# A minibinder for an ANTAR domain-containing response regulator from Eubacteriales

Target sequence: KKYVEKAKSIGAYGYLVKTASEKSLIPTIEMCLNKVNEFEKMKKDLEKVNSKLNERKLVERAKGILIREFKISEDEAYTRIRKLSMDKRTTMMEIAKMIIIGYDD

Starting binder sequence: SEFEKLREELADLLRKNIDIGGDDRTVAFYKRGLAVLEDESLSAEEVEARLAAIRQEFERELGNDPDIDPFEIDMFLYYFEGMEEELRALQ

A model of the two together, with the target as the first chain:
């Protein structure tokens, strides 16, 4: 819609400068939210019986990515996913999908 | 208001989790929390207290249930604890 255009006009310069060292993950997560919502609708029709198991599988994969990329414990990786879910007011499934997409694992 | 905005954000989070599903009993507890957040007659203190009561009941009844994925239990407890903390911060 206007997410990419808004990111360019408002935050691109300042965001690159302020987050270059630590948090390149957040902008990628926000961009992927829109695509994940579209994907969710399709998947809901095909996987309703396994929806909760699928969430667990995605979270386990996302934890693995965070452990490798940030050299943190499993518990800390899980804590980050939970915190992002709460902070972004979205599900852990959505957070996991964004992490997976952002790192092409 | 700040409280009204927070209440709506948290209700939306619970709606999203209800849509994903899971064990019917866990979903029922999410729906109870949602009903509390949707009750506009409650103060922030009253909402916090009711969510805490729901969380404590959930933990007692389902916290060690072998038929529910521990992942599902942990998520529920984390969300409710987080909601309670944010509501407490407004008081």

All structures and binding outcomes described here are computed predictions, and none comes from an experiment.

## Around the target's Arg89

The first step, E86Y in the binder's helix 4, is predicted to impair binding severely. In the starting design, Glu86 forms a salt bridge with Arg89, in a loop of the target. Tyrosine has no charge to offer that arginine, and the binder takes up a different pose, with Tyr86 against the target's Leu46, Val49, Asn50 and Leu53. The salt bridge may therefore help fix where the binder sits. The starting sequence remains the working design.

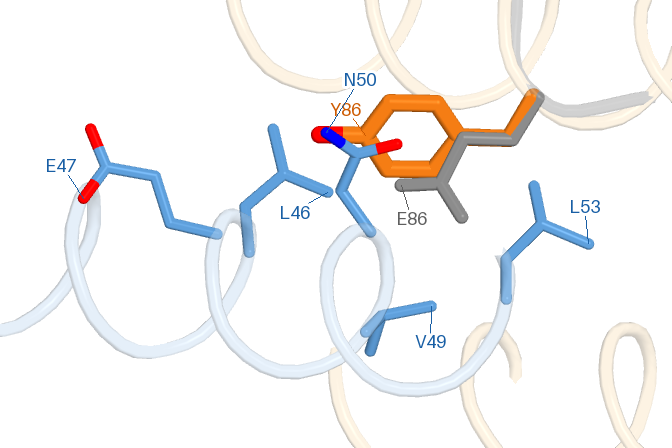
E86Y near target Leu46, Val49, Asn50 and Leu53, with the old binder laid onto the new pose, the old side chain in gray, the new one in orange and target residues in blue. Only one of the repeated predictions is pictured each time, with dashes for its possible hydrogen bonds; some don't hold up in repeat predictions, and the text doesn't count them.

L6R, in helix 1, comes out far behind in the prediction. The binder's Leu6 only grazes target Arg89, whereas Arg6 lies against it and brings like charges together. Binder Tyr79 gains contact with target Met86, while binder Ile20 loses contact with target Glu55. Repulsion between the arginines is the likely cost, and Leu6 stays.

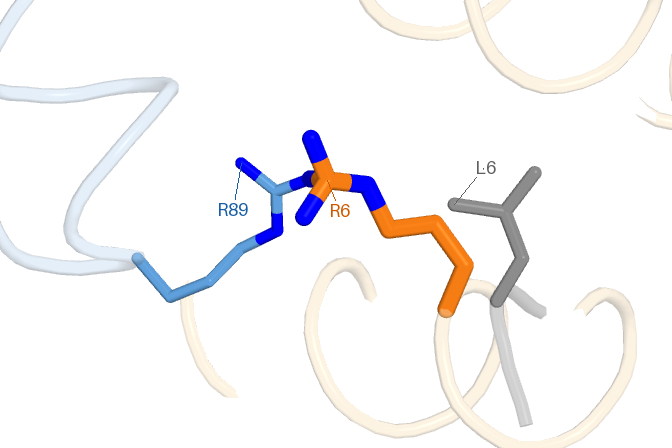
L6R beside target Arg89.

Together, E9M, D69L and Y79A are expected to reduce affinity sharply, and the variant has no reliable modelled pose. The changes remove the salt bridges from binder Glu9 to target Arg89 and from binder Asp69 to target Arg56. They also remove the ring and hydroxyl of binder Tyr79, which hydrogen-bonds to target Ser85 and the backbone of Met92. Any of these losses could matter, and all three changes are dropped.

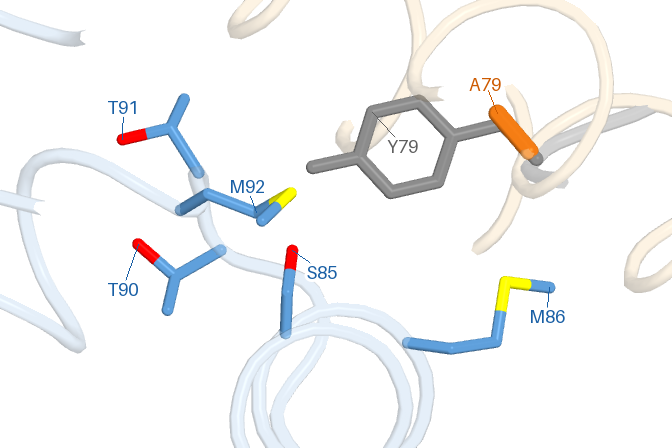
Y79A near target Ser85, Met86 and Met92, with the variant laid onto the earlier design's pose.

## The target's Lys52, Glu55 and neighbouring loop

With E72M in helix 4, the design is expected to be a much weaker binder. Glu72 rests against target Lys52, while methionine makes only glancing contact with that lysine and with Glu55. Beyond the looser fit, losing a negative charge near the lysine may hurt, although no salt bridge is modelled there. Glu72 is retained.

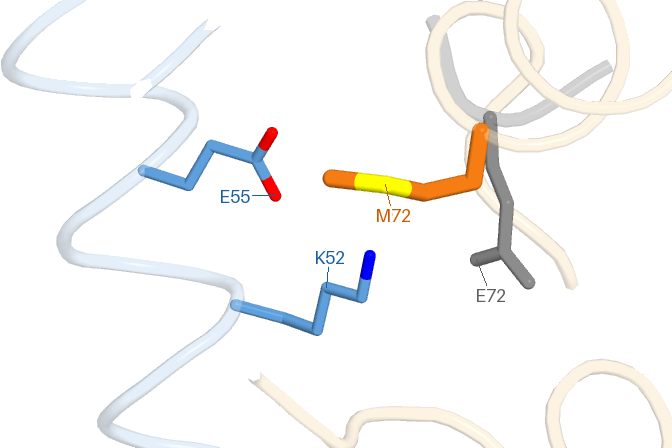
E72M beside target Lys52 and Glu55.

The change N17D, in helix 1, is predicted to be very harmful. The binder's Asn17 only brushes target Thr91, yet with aspartate no placement can be trusted. So light a contact does not explain the result, though the new charge may be unwelcome near target Glu55. The change is set aside.

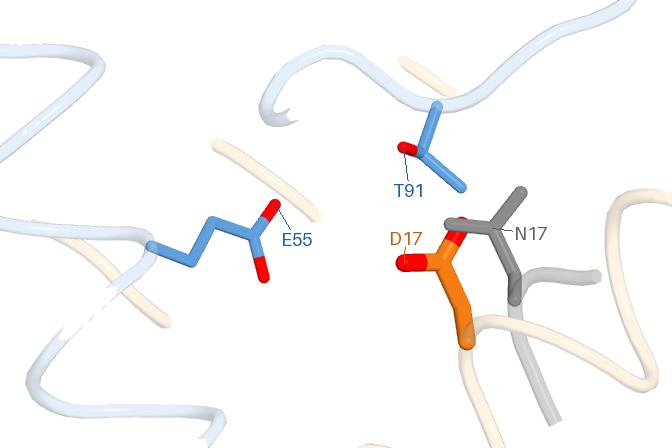
N17D near target Glu55 and Thr91.

Combining L13V, D19T and E72L is predicted to impair binding greatly and leaves the pose uncertain. Binder Leu13 lies against target Arg89 and Thr90, which the shorter valine may struggle to reach. Binder Asp19 has no lasting contact with the target, while E72L again takes away the acid beside target Lys52. The effects cannot be separated, and none of the changes is kept.

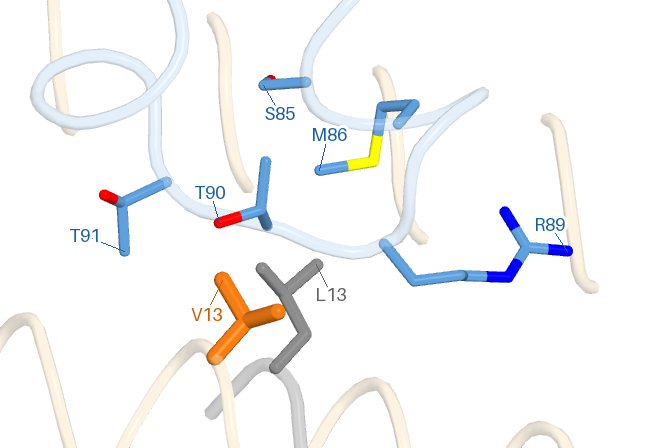
L13V near target Arg89 and Thr90.

The next step joins N17D, F71T and E72F, and comes out far behind in the prediction, without a dependable pose. In helix 4, binder Phe71 covers a patch formed by the target's Glu55, Arg56, Val59, Tyr78 and Met92, and threonine is probably too small to do the same. Phenylalanine at 72 replaces the acid beside target Lys52. Since N17D is very costly alone, however, this step says little about the other two changes. The working design is still the starting sequence.

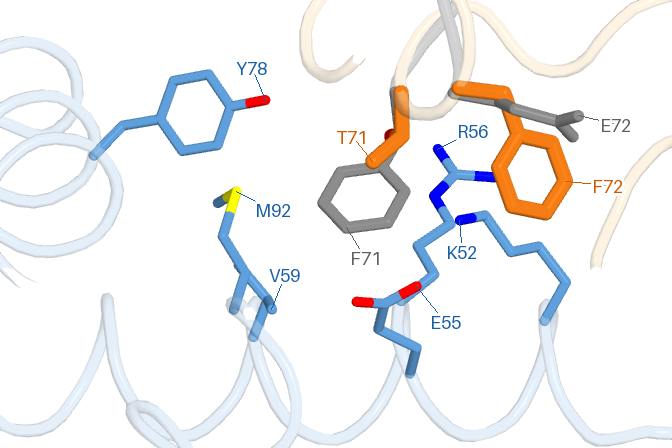
F71T and E72F near target Lys52, Glu55, Arg56, Val59, Tyr78 and Met92, with the variant laid onto the earlier design's pose.

I20Q, in helix 1, is expected to enhance affinity. Ile20 lies among the target's Lys52, Glu55, Thr91 and Met93, with its backbone hydrogen-bonded to Ser51. Gln20 touches less, keeping Glu55 and Met93, but contacts appear elsewhere: binder Leu13 with target Met86, binder Lys16 with target Thr90, and binder Met75 with target Arg82. An amide may suit these largely polar surroundings better than a branched hydrocarbon, and may let the binder settle more closely. I20Q enters the working design.

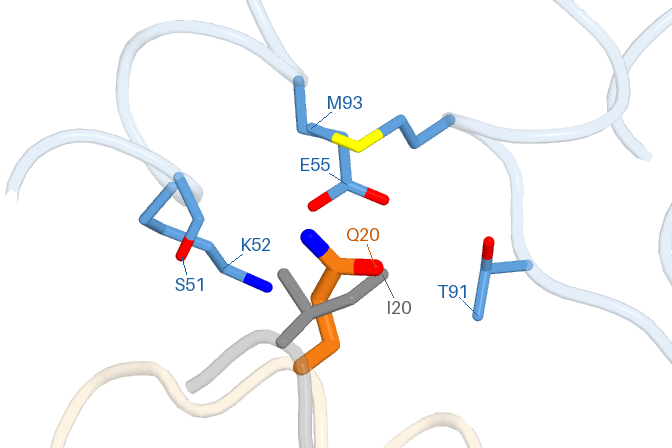
I20Q among target Ser51, Lys52, Glu55, Thr91 and Met93.

K16R is predicted to be harmless but of no benefit. The binder's Lys16 hydrogen-bonds to the backbone of target Arg89 and leans on Thr90. Arginine keeps the Thr90 contact and loses the hydrogen bond, which suggests that this bond is dispensable, at least while a long, basic side chain remains. The working design keeps lysine.

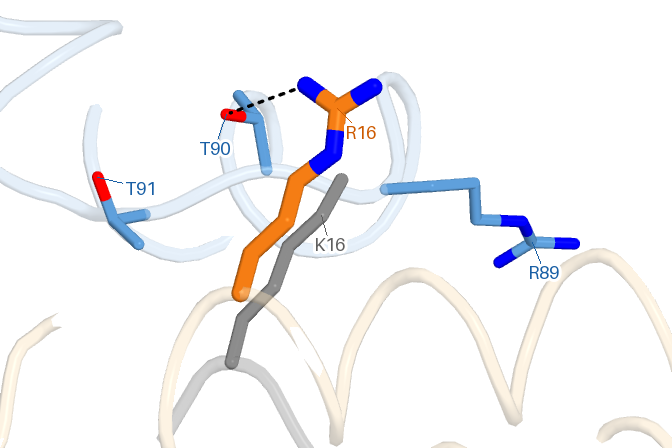
K16R beside target Arg89, Thr90 and Thr91.

The variant carrying M75Q, in helix 4, comes out ahead in the prediction. Met75 lies against target Arg82 and Met92. Glutamine keeps the Met92 contact and hydrogen-bonds to target Lys52 and Glu55. Its amide can both accept and donate hydrogen bonds, which plausibly makes it a good partner for this oppositely charged pair. Binder Gln20 also gains a hydrogen bond to the backbone of target Ser51, while binder Phe71 reaches target Lys52 and binder Met83 reaches target Met86. M75Q is carried forward alongside I20Q.

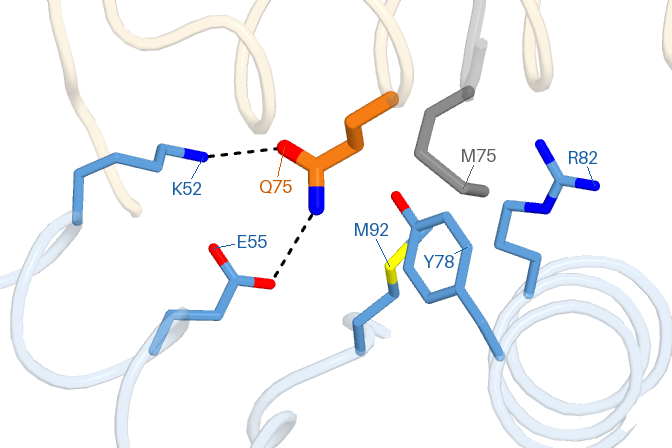
M75Q among target Lys52, Glu55, Arg82 and Met92.

## The margins of the interface and the target's Met86

E8Q leaves predicted binding essentially unchanged. Neither glutamate nor glutamine at this helix 1 position makes steady contact with the target, so the charge here seems to matter little. The change is not adopted.

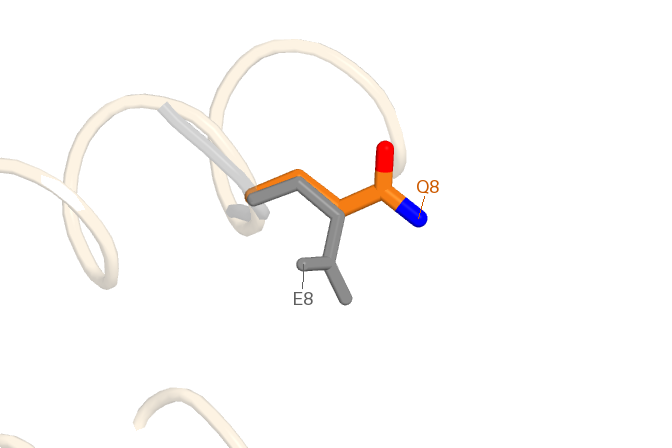
E8Q, with no target residue close enough to be drawn.

E86R is expected to reduce affinity. The binder gives up its salt bridge to target Arg89, and Arg86 instead pairs with target Asp87 and lies against Met86. Binder Tyr78 also gains contact with Met86. Further away, binder Gln20 trades its hydrogen bonds to target Ser51 for one to Glu55 and a contact with Thr91. The new charge pair apparently does not repay the loss of the old one. As with tyrosine at this position, the result points to a preference for an acid facing Arg89, and Glu86 stays.

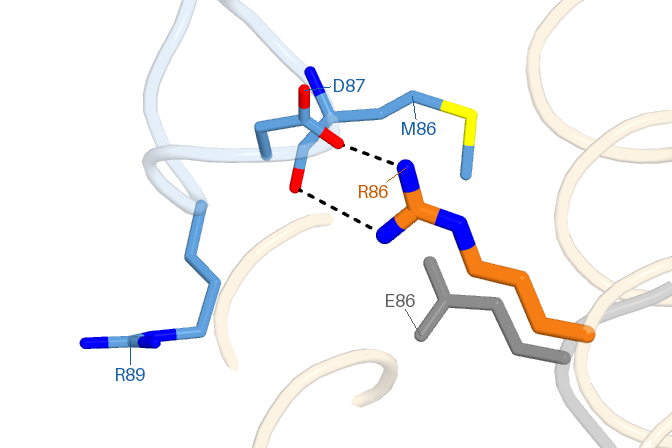
E86R beside target Met86, Asp87 and Arg89.

On its own, G82S in helix 4 is predicted to be neutral. Serine turns glycine's faint contact with target Met86 into a closer one, but binder Met83 loses its contact with the same residue, and binder Tyr79 gains one with target Met92. These shifts may simply cancel. The working design is left as it is.

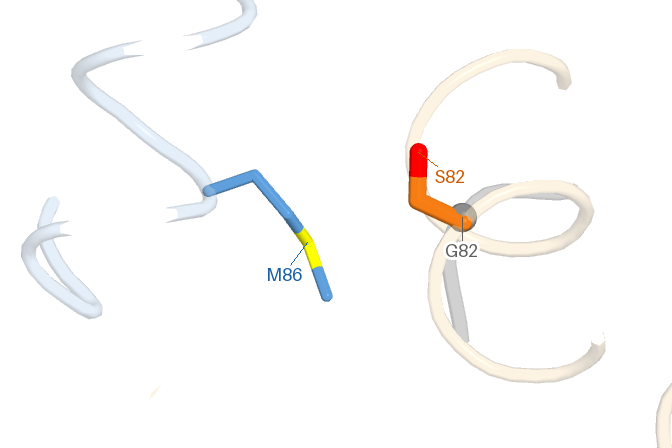
G82S beside target Met86.

## The helical patch and loop of the target together

D12T, F71M and G82S in combination are predicted to improve binding. Binder Asp12 has no steady contact, and Thr12 just reaches target Arg89. Met71 keeps the phenylalanine's contacts with target Glu55, Arg56, Val59 and Tyr78, while letting go of Lys52 and Met92. Ser82 again lies against target Met86. Binder Gln20 now hydrogen-bonds to target Glu55 and Thr91 at the expense of its side-chain bonds to Ser51, and binder Lys16 loses its bond to the backbone of target Arg89.

A flexible methionine may fit the patch more easily than a rigid ring, but the gain cannot be assigned to it. G82S is neutral alone, so the benefit presumably involves D12T, F71M or an interplay among the changes. All three join the working design.

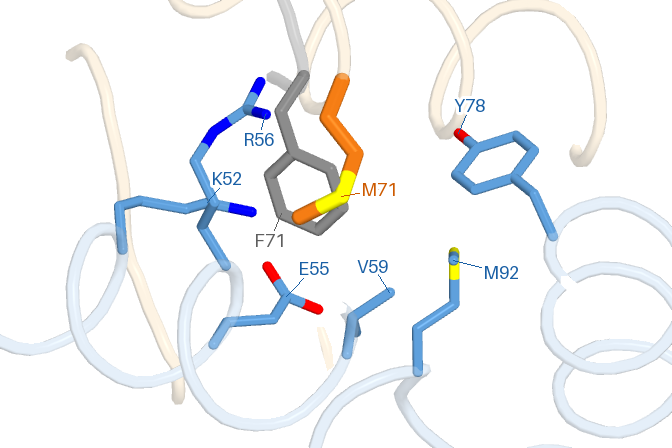
F71M among target Glu55, Arg56, Val59, Tyr78 and Met92.

A design with L13I, E72Q and E86G is expected to be a far weaker binder, and its pose is unresolved. Isoleucine alters the shape of the side chain that meets target Met86, Arg89 and Thr90. The other changes remove the acids facing target Lys52 and Arg89, and glycine may also loosen helix 4. The outcome agrees with the earlier single changes at binder positions 72 and 86, but it cannot show whether Ile13 is tolerated. The set is discarded.

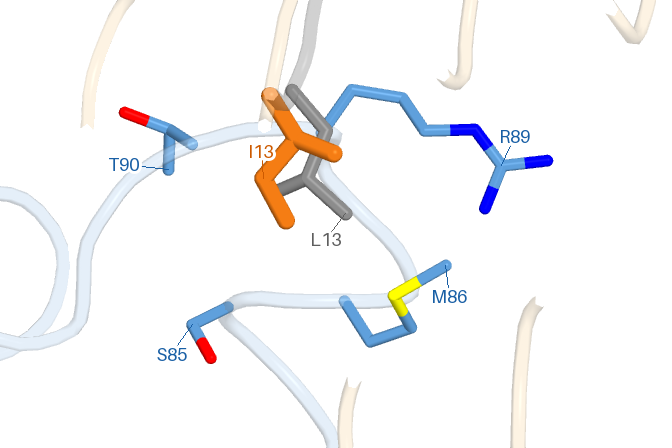
L13I near target Ser85, Met86, Arg89 and Thr90.

T12Y, Y78Q and Y79M together are predicted to be strongly harmful, again with no credible pose. The binder's Tyr78 lies against target Arg82, Lys83 and Met86, and its Tyr79 contacts target Ser85 and Met86, hydrogen-bonding to the serine. Replacing both rings probably removes much of this close fit, while a bulky Tyr12 might crowd target Arg89. No single change can be blamed, and none is carried forward.

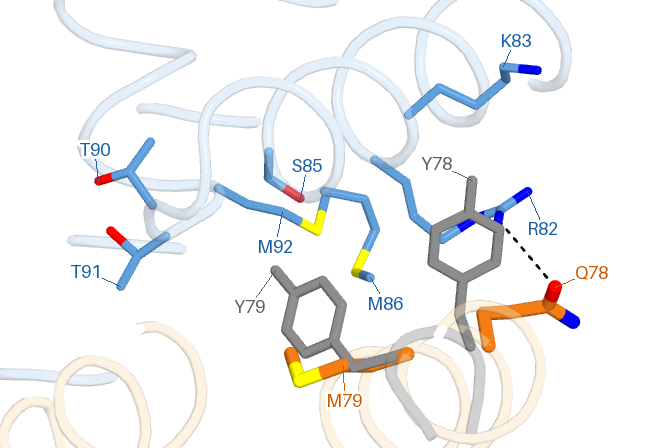
Y78Q and Y79M near target Arg82, Lys83, Ser85 and Met86.

L13D comes out far behind in the prediction, and the binder can no longer be placed with confidence. Leu13 nestles against target Met86, Arg89 and Thr90. Although an acid might seem a natural partner for the arginine, aspartate is short and costly to shield from water. This site appears to need leucine's nonpolar bulk, and Leu13 is retained.

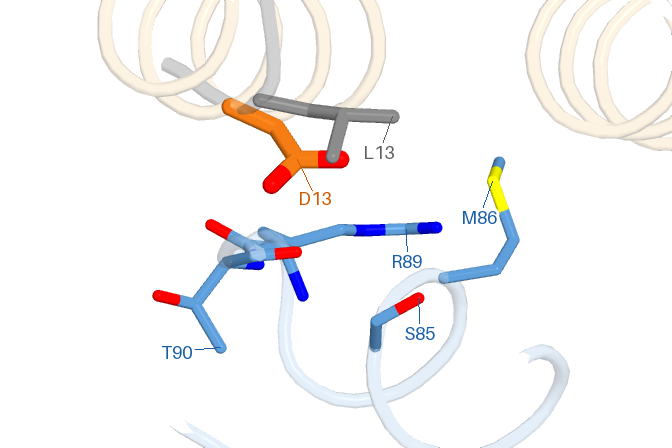
L13D near target Met86, Arg89 and Thr90, with the variant laid onto the earlier design's pose.

## What the target asks of a binder

The best design carries D12T, I20Q, F71M, M75Q and G82S. It comes out far ahead of the starting design in the prediction, and its interface is modelled with confidence.

Final binder sequence: SEFEKLREELATLLRKNIDQGGDDRTVAFYKRGLAVLEDESLSAEEVEARLAAIRQEFERELGNDPDIDPMEIDQFLYYFESMEEELRALQ

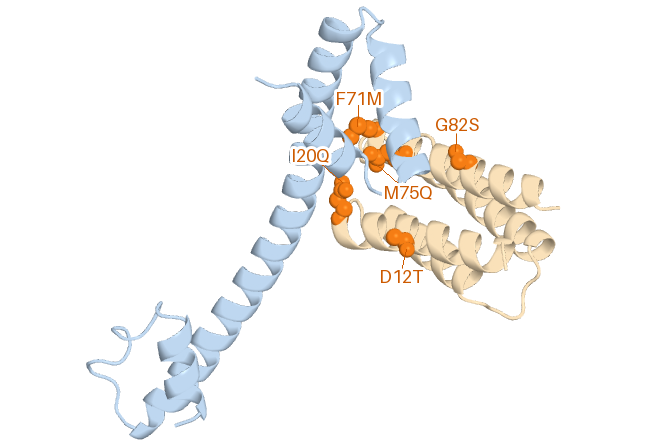
The final complex, with the target in pale blue, the binder in pale orange and the side chains that differ from the start as orange spheres.

The predictions favor a binder that uses helices 1 and 4 to meet the target's basic residues with acids. Binder Glu86, paired with target Arg89, and Glu72, beside target Lys52, have the most direct support from single changes. The model also shows salt bridges from binder Glu9, Asp24, Asp69 and Asp74 to target Arg89, Lys48, Arg56 and Arg82 respectively, though none is tested alone.

Around target Glu55, the predictions favor glutamine at binder positions 20 and 75, where the amides can also hydrogen-bond to target Thr91 and Lys52. Nonpolar bulk appears to belong at binder position 13, as leucine against target Met86 and the adjoining loop, and at position 71, as methionine or phenylalanine over target Val59 and Tyr78. The binder's Tyr78 and Tyr79 seem worth keeping against the target's Arg82 to Met86 stretch, although that evidence comes only from combined changes.

There is some freedom at binder positions 8, 16 and 82, where modest substitutions make little predicted difference. The predictions weigh against arginine at position 6 beside target Arg89, aspartate at 13 or 17, and giving up the glutamate at 72 or 86.